User: Which surface does this minibinder cover on its target, a helicase from Campylobacterales?

Target sequence, possibly a single domain: MQKELEIKDNKISIETKREIAKIGMSTSLLLTAGSALFLKNKTAKTIHITAGVALVGFSIWHASLYPKKS

Starting binder: PPSPKTLLKILEAEFAKVLVKITKPITVKVIEDVLKDGGGDDPDEKVAIVFGAVAAQVAAEAFAKDSVEEAAEALEEEERENS

Computed backbone of the complex, before any changes:
Amino acid sequence: MQKELEIKDNKISIETKREIAKIGMSTSLLLTAGSALFLKNKTAKTIHITAGVALVGFSIWHASLYPKKS
Amino acid sequence: PPSPKTLLKILEAEFAKVLVKITKPITVKVIEDVLKDGGGDDPDEKVAIVFGAVAAQVAAEAFAKDSVEEAAEALEEEERENS
């Protein structure tokens, strides 16, 4: 009984974390890739570098939420 | 017909594939521009710009792989339950 509740709570938490990580990855990825088209602009350079760092963070977190890696 | 949850995973997988398709040429362009231009930018800034583009490509490919796998698993599970 407690084990089933723990598994259910863990599953819900992991699915939520996966979705949040996907949103974070997608947002930072679009900012990083999109700003790369305007690198002559000083602000776009800043966005590109900053979003790229955030993207790495979300990517690592997203990868940790999945049990298998090739 | 797939459930709304399974459809959402399929849409996420298709979106991730699009991200890979747009990120690859952008990464190549960024690297080429940095190498060809030869001027203006700081070496540290050039490294950071290339790093951002490569990170985006690697992340997009990882995201697409995981999203496609998730969608396939959801479809298979739904077919087993409906059989």
């Amino acid at each position: 009984m407690q084990k089933e509740l723990e598994i259910k709570d863990n599953k819900i938490s992991i699915e939520t974390k996966r979705e949040i990580a996907k949103i974070g990855m997608s947002t930072s990825l679009l900012l990083t890739a999109g700003s790369a088209l305007f690198l002559k602009n000083k602000t776009a350079k800043t966005i590109h570098i900053t979003a790229g760092v955030a993207l790495v963070g979300f990517s690592i977190w997203h990868a940790s939420l999945y049990p298998k890696k090739s | 017909p797939p459930s709304p949850k399974t459809l959402l995973k399929i849409l996420e997988a298709e979106f991730a594939k699009v991200l890979v398709k747009i990120t690859k040429p952008i990464t190549v362009k960024v690297i080429e521009d940095v190498l060809k231009d030869g001027g203006g930018d700081d070496p540290d800034e050039k490294v950071a710009i290339v790093f951002g583009a490569v990170a985006a490509q690697v992340a997009a490919e990882a995201f697409a792989k995981d999203s496609v796998e998730e969608a396939a698993e959801a479809l298979e599970e739904e077919e087993r339950e409906n059989s």

Expert: Two helices of the 83-residue binder cover a mostly helical surface. Its middle is hydrophobic, with target Met25, Leu29, Leu30 and Leu55. Target Glu19, Lys22, His62 and Tyr66 lie toward one end, and Lys45 and His48 toward the other. All structures and binding outcomes here are computed estimates, not measurements.

Each trial makes replacements in the template, meaning the best binder so far.

User: What does changing phenylalanine 63 to leucine do?

Expert: Phe63, in the binder's second helix, rests against target Lys22 and Met25. Predicted affinity rises, and Leu63 enters the template. Leucine keeps both partners, while binder Phe15 eases away from target Ser26. A smaller, still hydrophobic side chain may fit more comfortably here, though the contacts show no obvious gain.

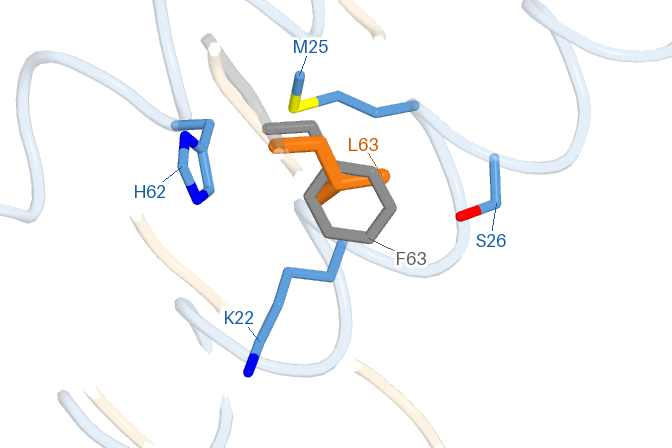
Phenylalanine 63 to leucine, with the old side chain in gray, the new one in orange, and target Lys22, Met25, Ser26 and His62 in blue. These views use one predicted model apiece and draw its polar contacts as dashes; the text follows the consensus of the predictions, so the two can differ.

User: And proline 2 to leucine with glycine 52 to serine?

Expert: Pro2 sits in a loop with no lasting target contact, and the binder's Gly52, in the second helix, grazes target Thr32 and His48. Predicted affinity is about the same, so the template stays. Ser52 settles against target His48, apparently to little effect, and Leu2 finds no partner.

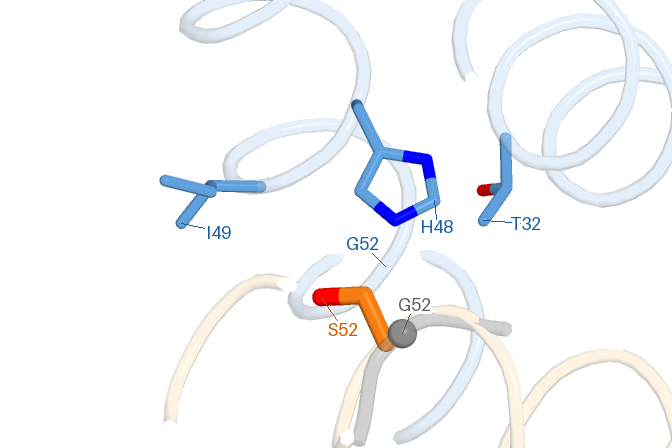
Glycine 52 to serine, near target Thr32, His48, Ile49 and Gly52.

User: What about lysine 9 to tyrosine plus threonine 23 to arginine?

Expert: Both are in the first helix. Lys9 forms a salt bridge with target Glu19 near the like charge of target Lys22, while Thr23 brushes target Leu29 and Ala33. The pair is predicted to weaken binding greatly and is dropped. Tyr9 loses the bridge, and Arg23 lies against target Ala33. A long, charged residue may suit that hydrophobic patch poorly, but the two effects aren't separated.

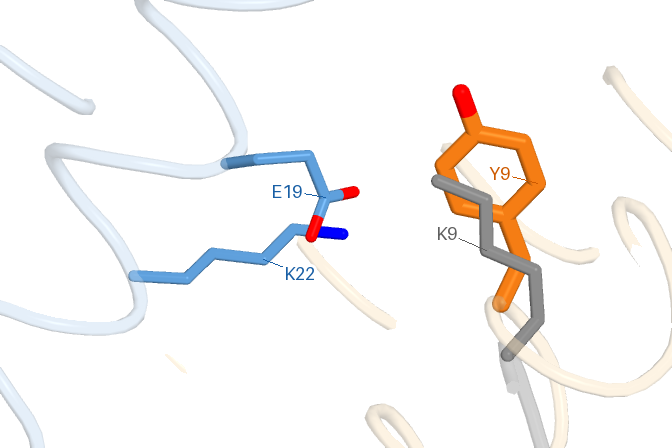
Lysine 9 to tyrosine, beside target Glu19 and Lys22.

User: How do glutamate 12 to aspartate and aspartate 66 to proline fare?

Expert: Glu12, in the first helix, pairs with target Lys22 near target Glu19; Asp66, in the second, leans on target His62. Predicted affinity falls, and neither is kept. Asp12 retains its salt bridge, Pro66 trades target His62 for Tyr66, and binder Lys9 loses its bridge. Proline lacks a backbone amide hydrogen and may distort the helix, though the shorter acid could also contribute.

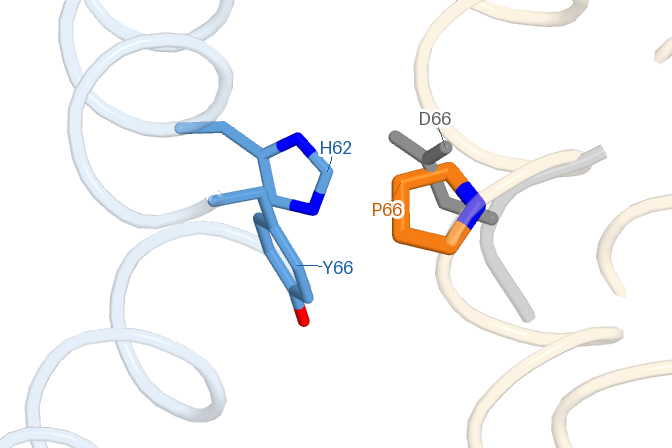
Aspartate 66 to proline, with target His62 and Tyr66.

User: Suppose the only replacement is glycine 52 to threonine.

Expert: That glycine lightly touches target Thr32 and His48. Predicted affinity holds level, leaving the template as it is. Thr52 meets target His48, but binder Ile49 loses target Leu39 and Lys45, and binder Phe51 loses target Val56. The gain and losses may cancel.

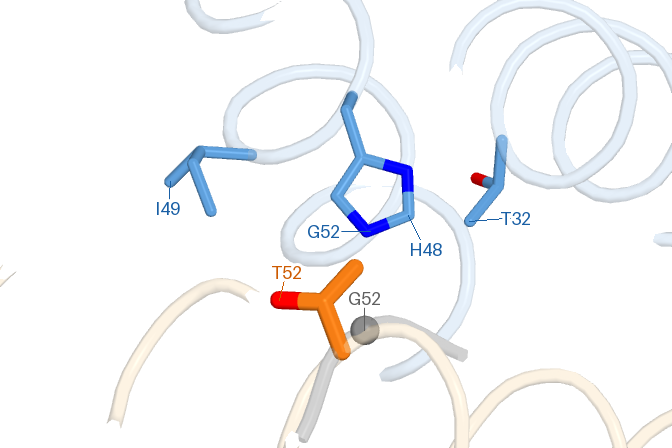
Glycine 52 to threonine, near target Thr32, His48, Ile49 and Gly52.

User: What happens with lysine 9 to phenylalanine?

Expert: Lys9 bridges to target Glu19, close to target Lys22. There is little change in predicted affinity, and the template keeps lysine. Phe9 only skims those residues, so losing an attraction may be offset by losing a repulsion. This suggests that Arg23, or tyrosine's hydroxyl, caused the earlier drop.

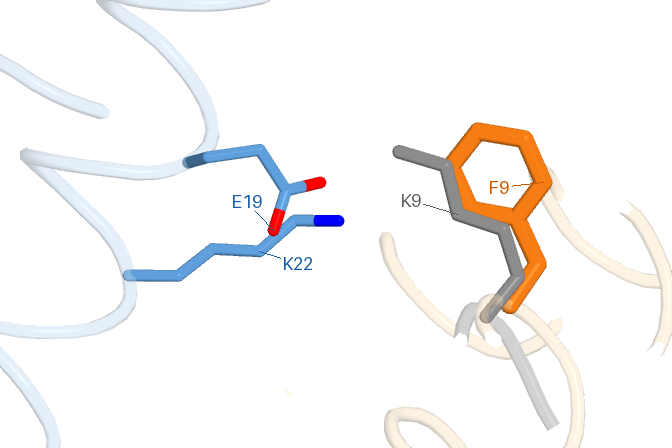
Lysine 9 to phenylalanine, beside target Glu19 and Lys22.

User: And alanine 59 to methionine with glutamate 70 to valine?

Expert: In the second helix, Ala59 touches target Leu55. Glu70, near target Glu19, forms a salt bridge with target Lys22 and both hydrogen-bonds to and lies against target Tyr66. Predicted affinity falls sharply, and the pair is discarded. No reliable bound arrangement emerges, so the new contacts are unknown. Crowding at binder position 59 and loss of Glu70's polar links are both plausible causes.

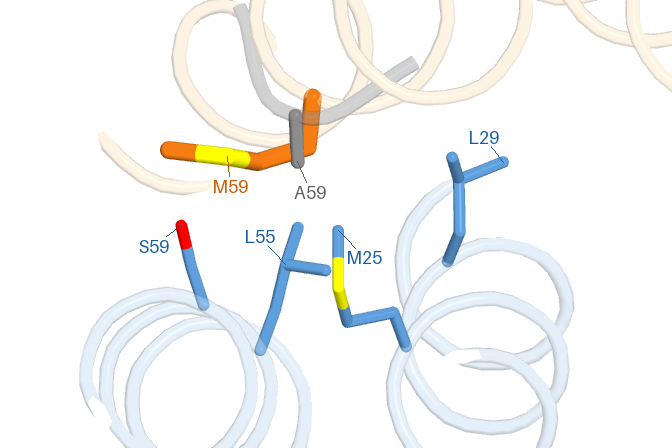
Alanine 59 to methionine, among target Met25, Leu29, Leu55 and Ser59.

User: What does valine 28 to lysine do?

Expert: Val28, in the first helix, has no consistent target partner. The replacement is predicted to leave binding much as it is, and isn't adopted. Lys28 also stays off the target, which probably explains this, although binder Thr23 now nestles against target Leu29.

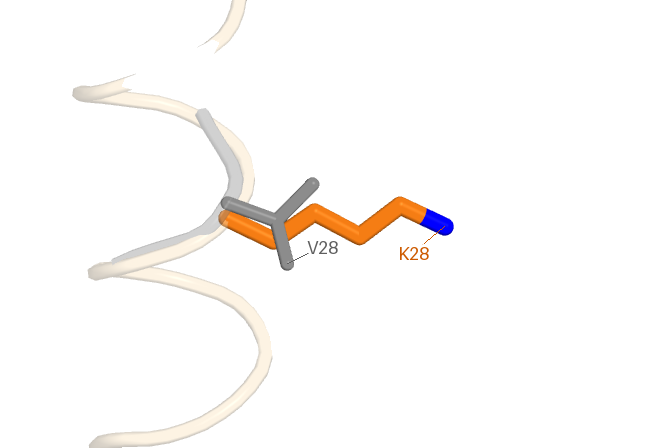
Valine 28 to lysine, with no target residue near enough to show.

User: How about isoleucine 26 to leucine and alanine 59 to phenylalanine?

Expert: Ile26, in the first helix, contacts target Ala33 and Leu37, and Ala59 contacts target Leu55. Together they are predicted to weaken binding, so the template stands. Leu26 keeps the same partners, while Phe59 reaches target Leu55, Val56 and Ser59. More contact need not mean a better fit: the ring may crowd the interface, or leucine's shape may suit its patch less well.

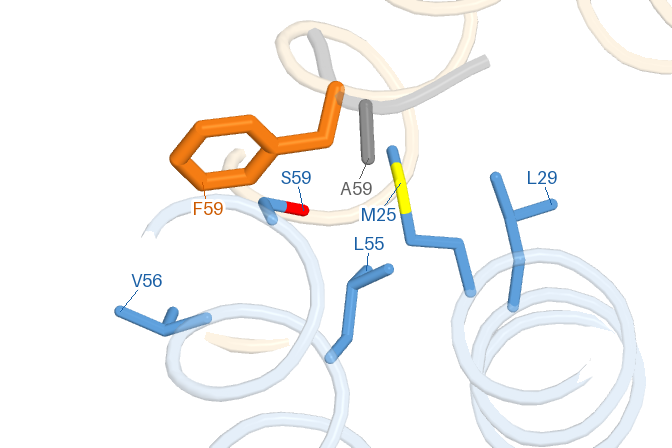
Alanine 59 to phenylalanine, among target Met25, Leu29, Leu55, Val56 and Ser59.

User: And glutamate 45 to alanine?

Expert: Binder Glu45, in the second helix, lies against target Lys45 in a salt bridge. Predicted affinity hardly moves, and glutamate stays. Ala45 makes no stable contact, so the bridge seems to add little, as is common when water competes for the charges.

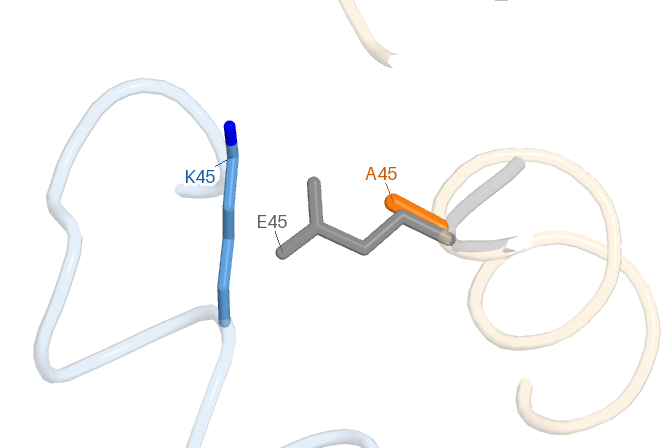
Glutamate 45 to alanine, opposite target Lys45.

User: What comes of alanine 56 to valine?

Expert: Ala56, in the second helix, rests on target Thr32. Predicted affinity is essentially unchanged, as is the template. The valine reaches target Leu29, Thr32, Ala33 and Leu55, but binder Ile49 loses target Leu39. The added bulk seems to be tolerated without net benefit.

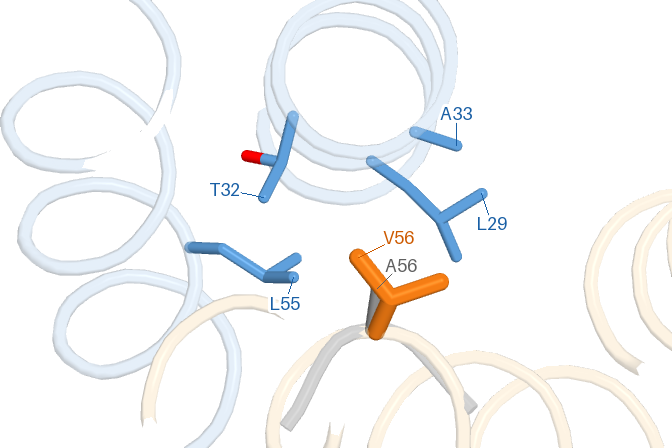
Alanine 56 to valine, among target Leu29, Thr32, Ala33 and Leu55.

User: What about phenylalanine 15 to histidine?

Expert: Phe15, in the first helix, just brushes target Ser26 and Leu30. This trial leaves predicted affinity about level and isn't carried forward. His15 grazes only target Ser26, suggesting that the position bears little load.

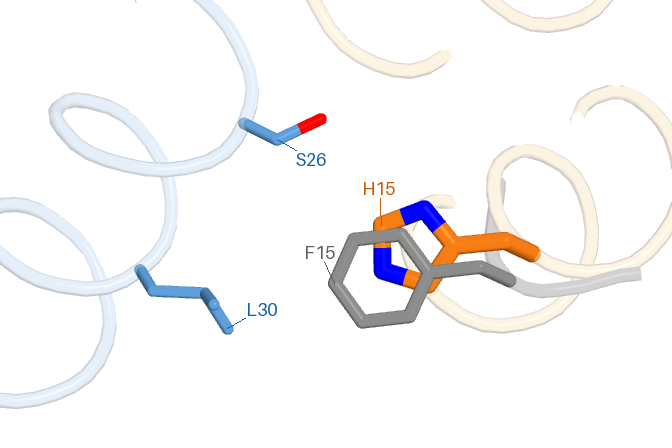
Phenylalanine 15 to histidine, near target Ser26 and Leu30.

User: And alanine 48 to phenylalanine with alanine 60 to valine?

Expert: These second-helix alanines touch target Ile49 and Leu29, respectively. Predicted affinity falls, so both alanines remain. The larger residues keep those partners, while binder Ala56 loses target Thr32 and binder Glu70 gains a salt bridge to target Arg18. Bulk at either position may shift the helix.

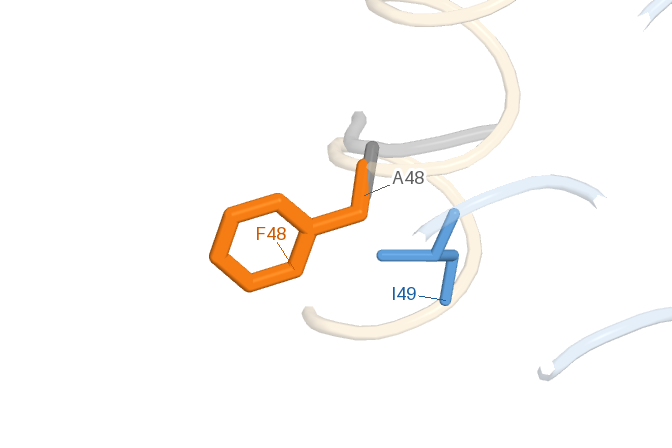
Alanine 48 to phenylalanine, beside target Ile49.

User: How does glycine 52 to threonine fare with aspartate 66 to threonine?

Expert: The glycine skims target Thr32 and His48, and Asp66 leans on target His62. This combination is predicted to strengthen binding, and both threonines join the template. Thr52 meets target His48, and Thr66 contacts target His62 and Tyr66. Binder Ala48, Ile49 and Phe51 lose their respective contacts with target Ile49, Leu39 and Val56.

Since Thr52 alone makes little difference, Thr66 probably supplies the gain, by itself or with Thr52's help. Its uncharged, methyl-bearing side chain may suit the two rings.

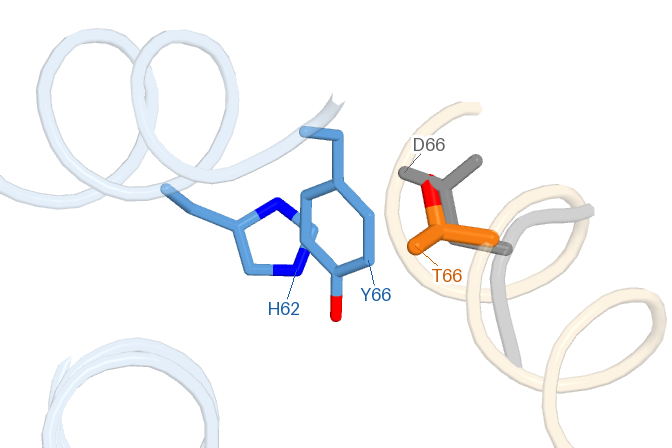
Aspartate 66 to threonine, with target His62 and Tyr66.

User: What about glutamate 45 to alanine plus alanine 55 to methionine?

Expert: Glu45 pairs with target Lys45, and Ala55, also in the second helix, scarcely reaches target Leu55 and Val56. Predicted affinity stays about where it is, and neither is retained. Ala45 gives up the bridge, and Met55 makes only the same glancing contacts, so its length apparently goes unused.

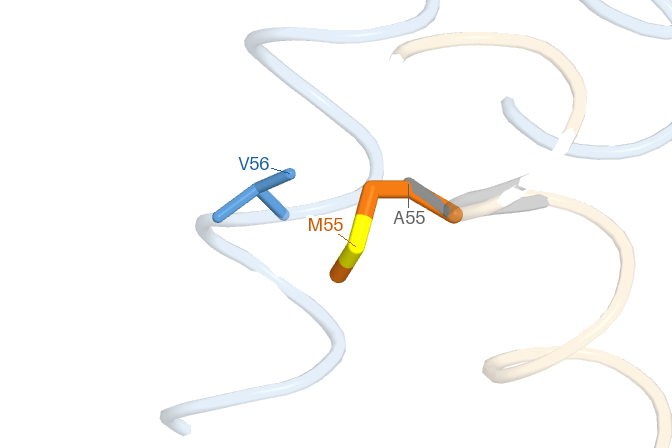
Alanine 55 to methionine, near target Val56.

User: And leucine 8 to alanine?

Expert: Leu8, in the first helix, makes no persistent target contact. No real shift in predicted affinity follows, and the template keeps leucine. Ala8 has no partner either, consistent with a position outside the interface.

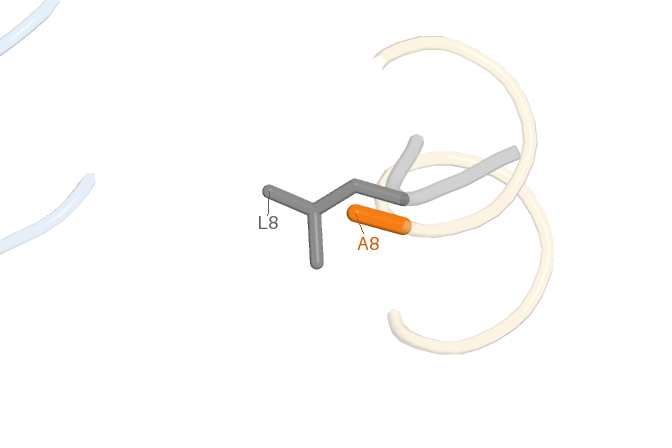
Leucine 8 to alanine, with no target residue within drawing range.

User: What do alanine 59 to threonine and glutamate 70 to lysine do?

Expert: Ala59 touches target Leu55, while Glu70 holds target Lys22 and Tyr66. They are predicted to weaken binding severely and are left out. Thr59 keeps its neighbor and adds a hydrogen bond to target Ser59, but Lys70 merely grazes target Tyr66. Binder Lys9 loses its salt bridge, although binder Leu19, Ala48 and Ile49 gain hydrophobic contacts. Reversing the charge beside target Lys22 is a likely cost, but Thr59 may share responsibility.

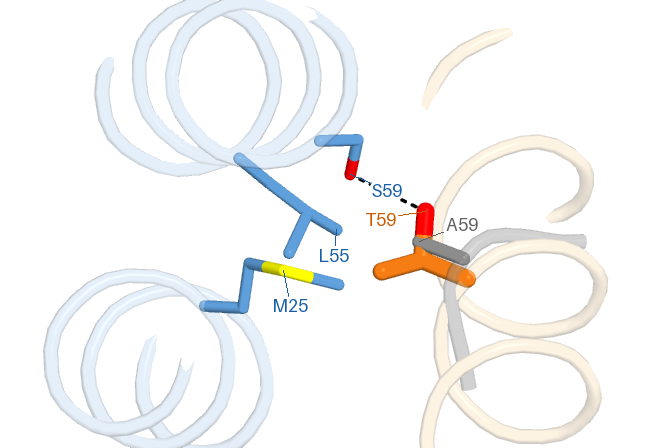
Alanine 59 to threonine, among target Met25, Leu55 and Ser59.

User: And lysine 9 to phenylalanine with proline 25 to valine?

Expert: Lys9 bridges to target Glu19 near target Lys22, and Pro25, in the first helix, has no regular target partner. Predicted affinity rises, and the template takes both. Phe9 only brushes those two target residues, and Val25 stays off the target. Binder Leu19 gains target Leu29 and binder Lys29 gains target Leu37, while binder Ala56 loses target Thr32.

Removing a proline may let the helix seat better. Phe9 alone is neutral, but on an earlier template, so the credit remains uncertain.

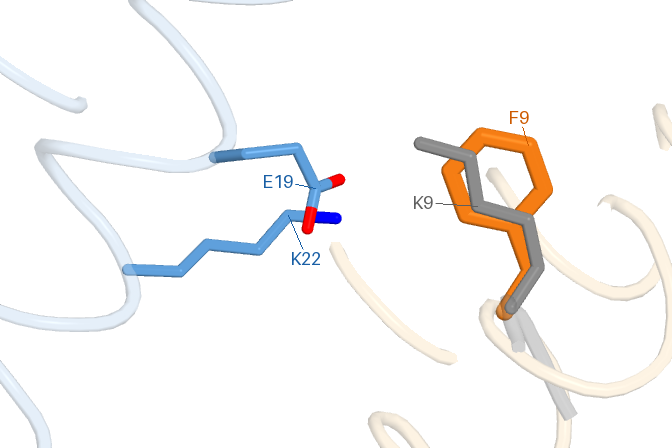
Lysine 9 to phenylalanine, with target Glu19 and Lys22.

User: How about isoleucine 49 to phenylalanine and leucine 63 to glutamate?

Expert: Binder Ile49, in the second helix, lies against target His48 and makes a backbone hydrogen bond to it. Leu63 rests on target Lys22 and Met25. Predicted affinity falls steeply, and the template is unchanged. Phe49 leaves target His48 for target Leu39, Lys45 and Ile49, while Glu63 keeps only target Met25. The lost hydrogen bond, a charge against a hydrophobic surface, or both could be responsible.

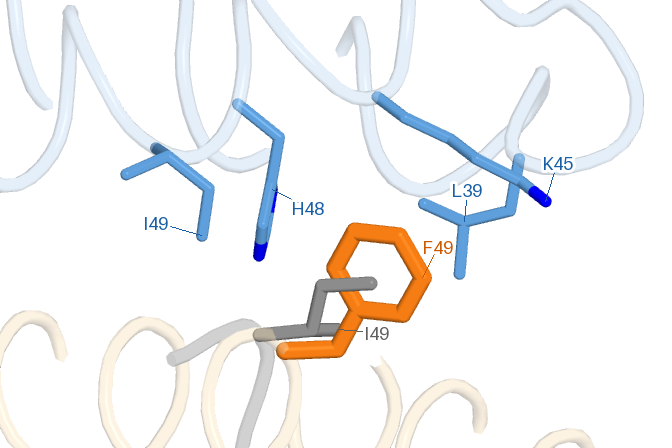
Isoleucine 49 to phenylalanine, among target Leu39, Lys45, His48 and Ile49.

User: Which design comes out best, and what does this target want?

Expert: The best carries lysine 9 to phenylalanine, proline 25 to valine, glycine 52 to threonine, phenylalanine 63 to leucine and aspartate 66 to threonine. Its predicted affinity is far above the starting binder's, and its interface is modelled with confidence.

Final binder: PPSPKTLLFILEAEFAKVLVKITKVITVKVIEDVLKDGGGDDPDEKVAIVFTAVAAQVAAEALAKTSVEEAAEALEEEERENS

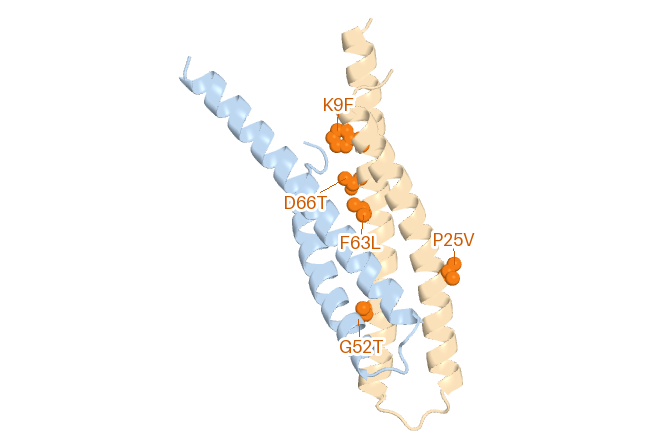
The final complex, with the target in pale blue, the binder in pale orange and the replaced side chains as orange spheres.

The predictions favor modestly sized hydrophobic residues across the middle: binder Leu19 on target Ser26, Leu29 and Leu30, binder Ile26 on target Ala33 and Leu37, and binder Ala59 and Ala60 on target Leu55 and Leu29. Against target Lys22 and Met25, they prefer leucine to phenylalanine at binder position 63.

At one end, they favor acidic binder Glu12 and Glu70 around target Lys22, with Glu70 also hydrogen-bonding to target Tyr66, and binder Thr66 against target His62 and Tyr66. At the other, binder Ile49 and Thr52 hold target His48. Binder positions 8, 15, 28 and 45 tolerate the replacements tried.

The predictions argue against enlarging binder Ala59, giving up Glu70, adding charge at 23 or 63, placing rings at 48 or 49, or putting proline at 66. Each of those warnings comes from paired replacements, so none is established for a single position.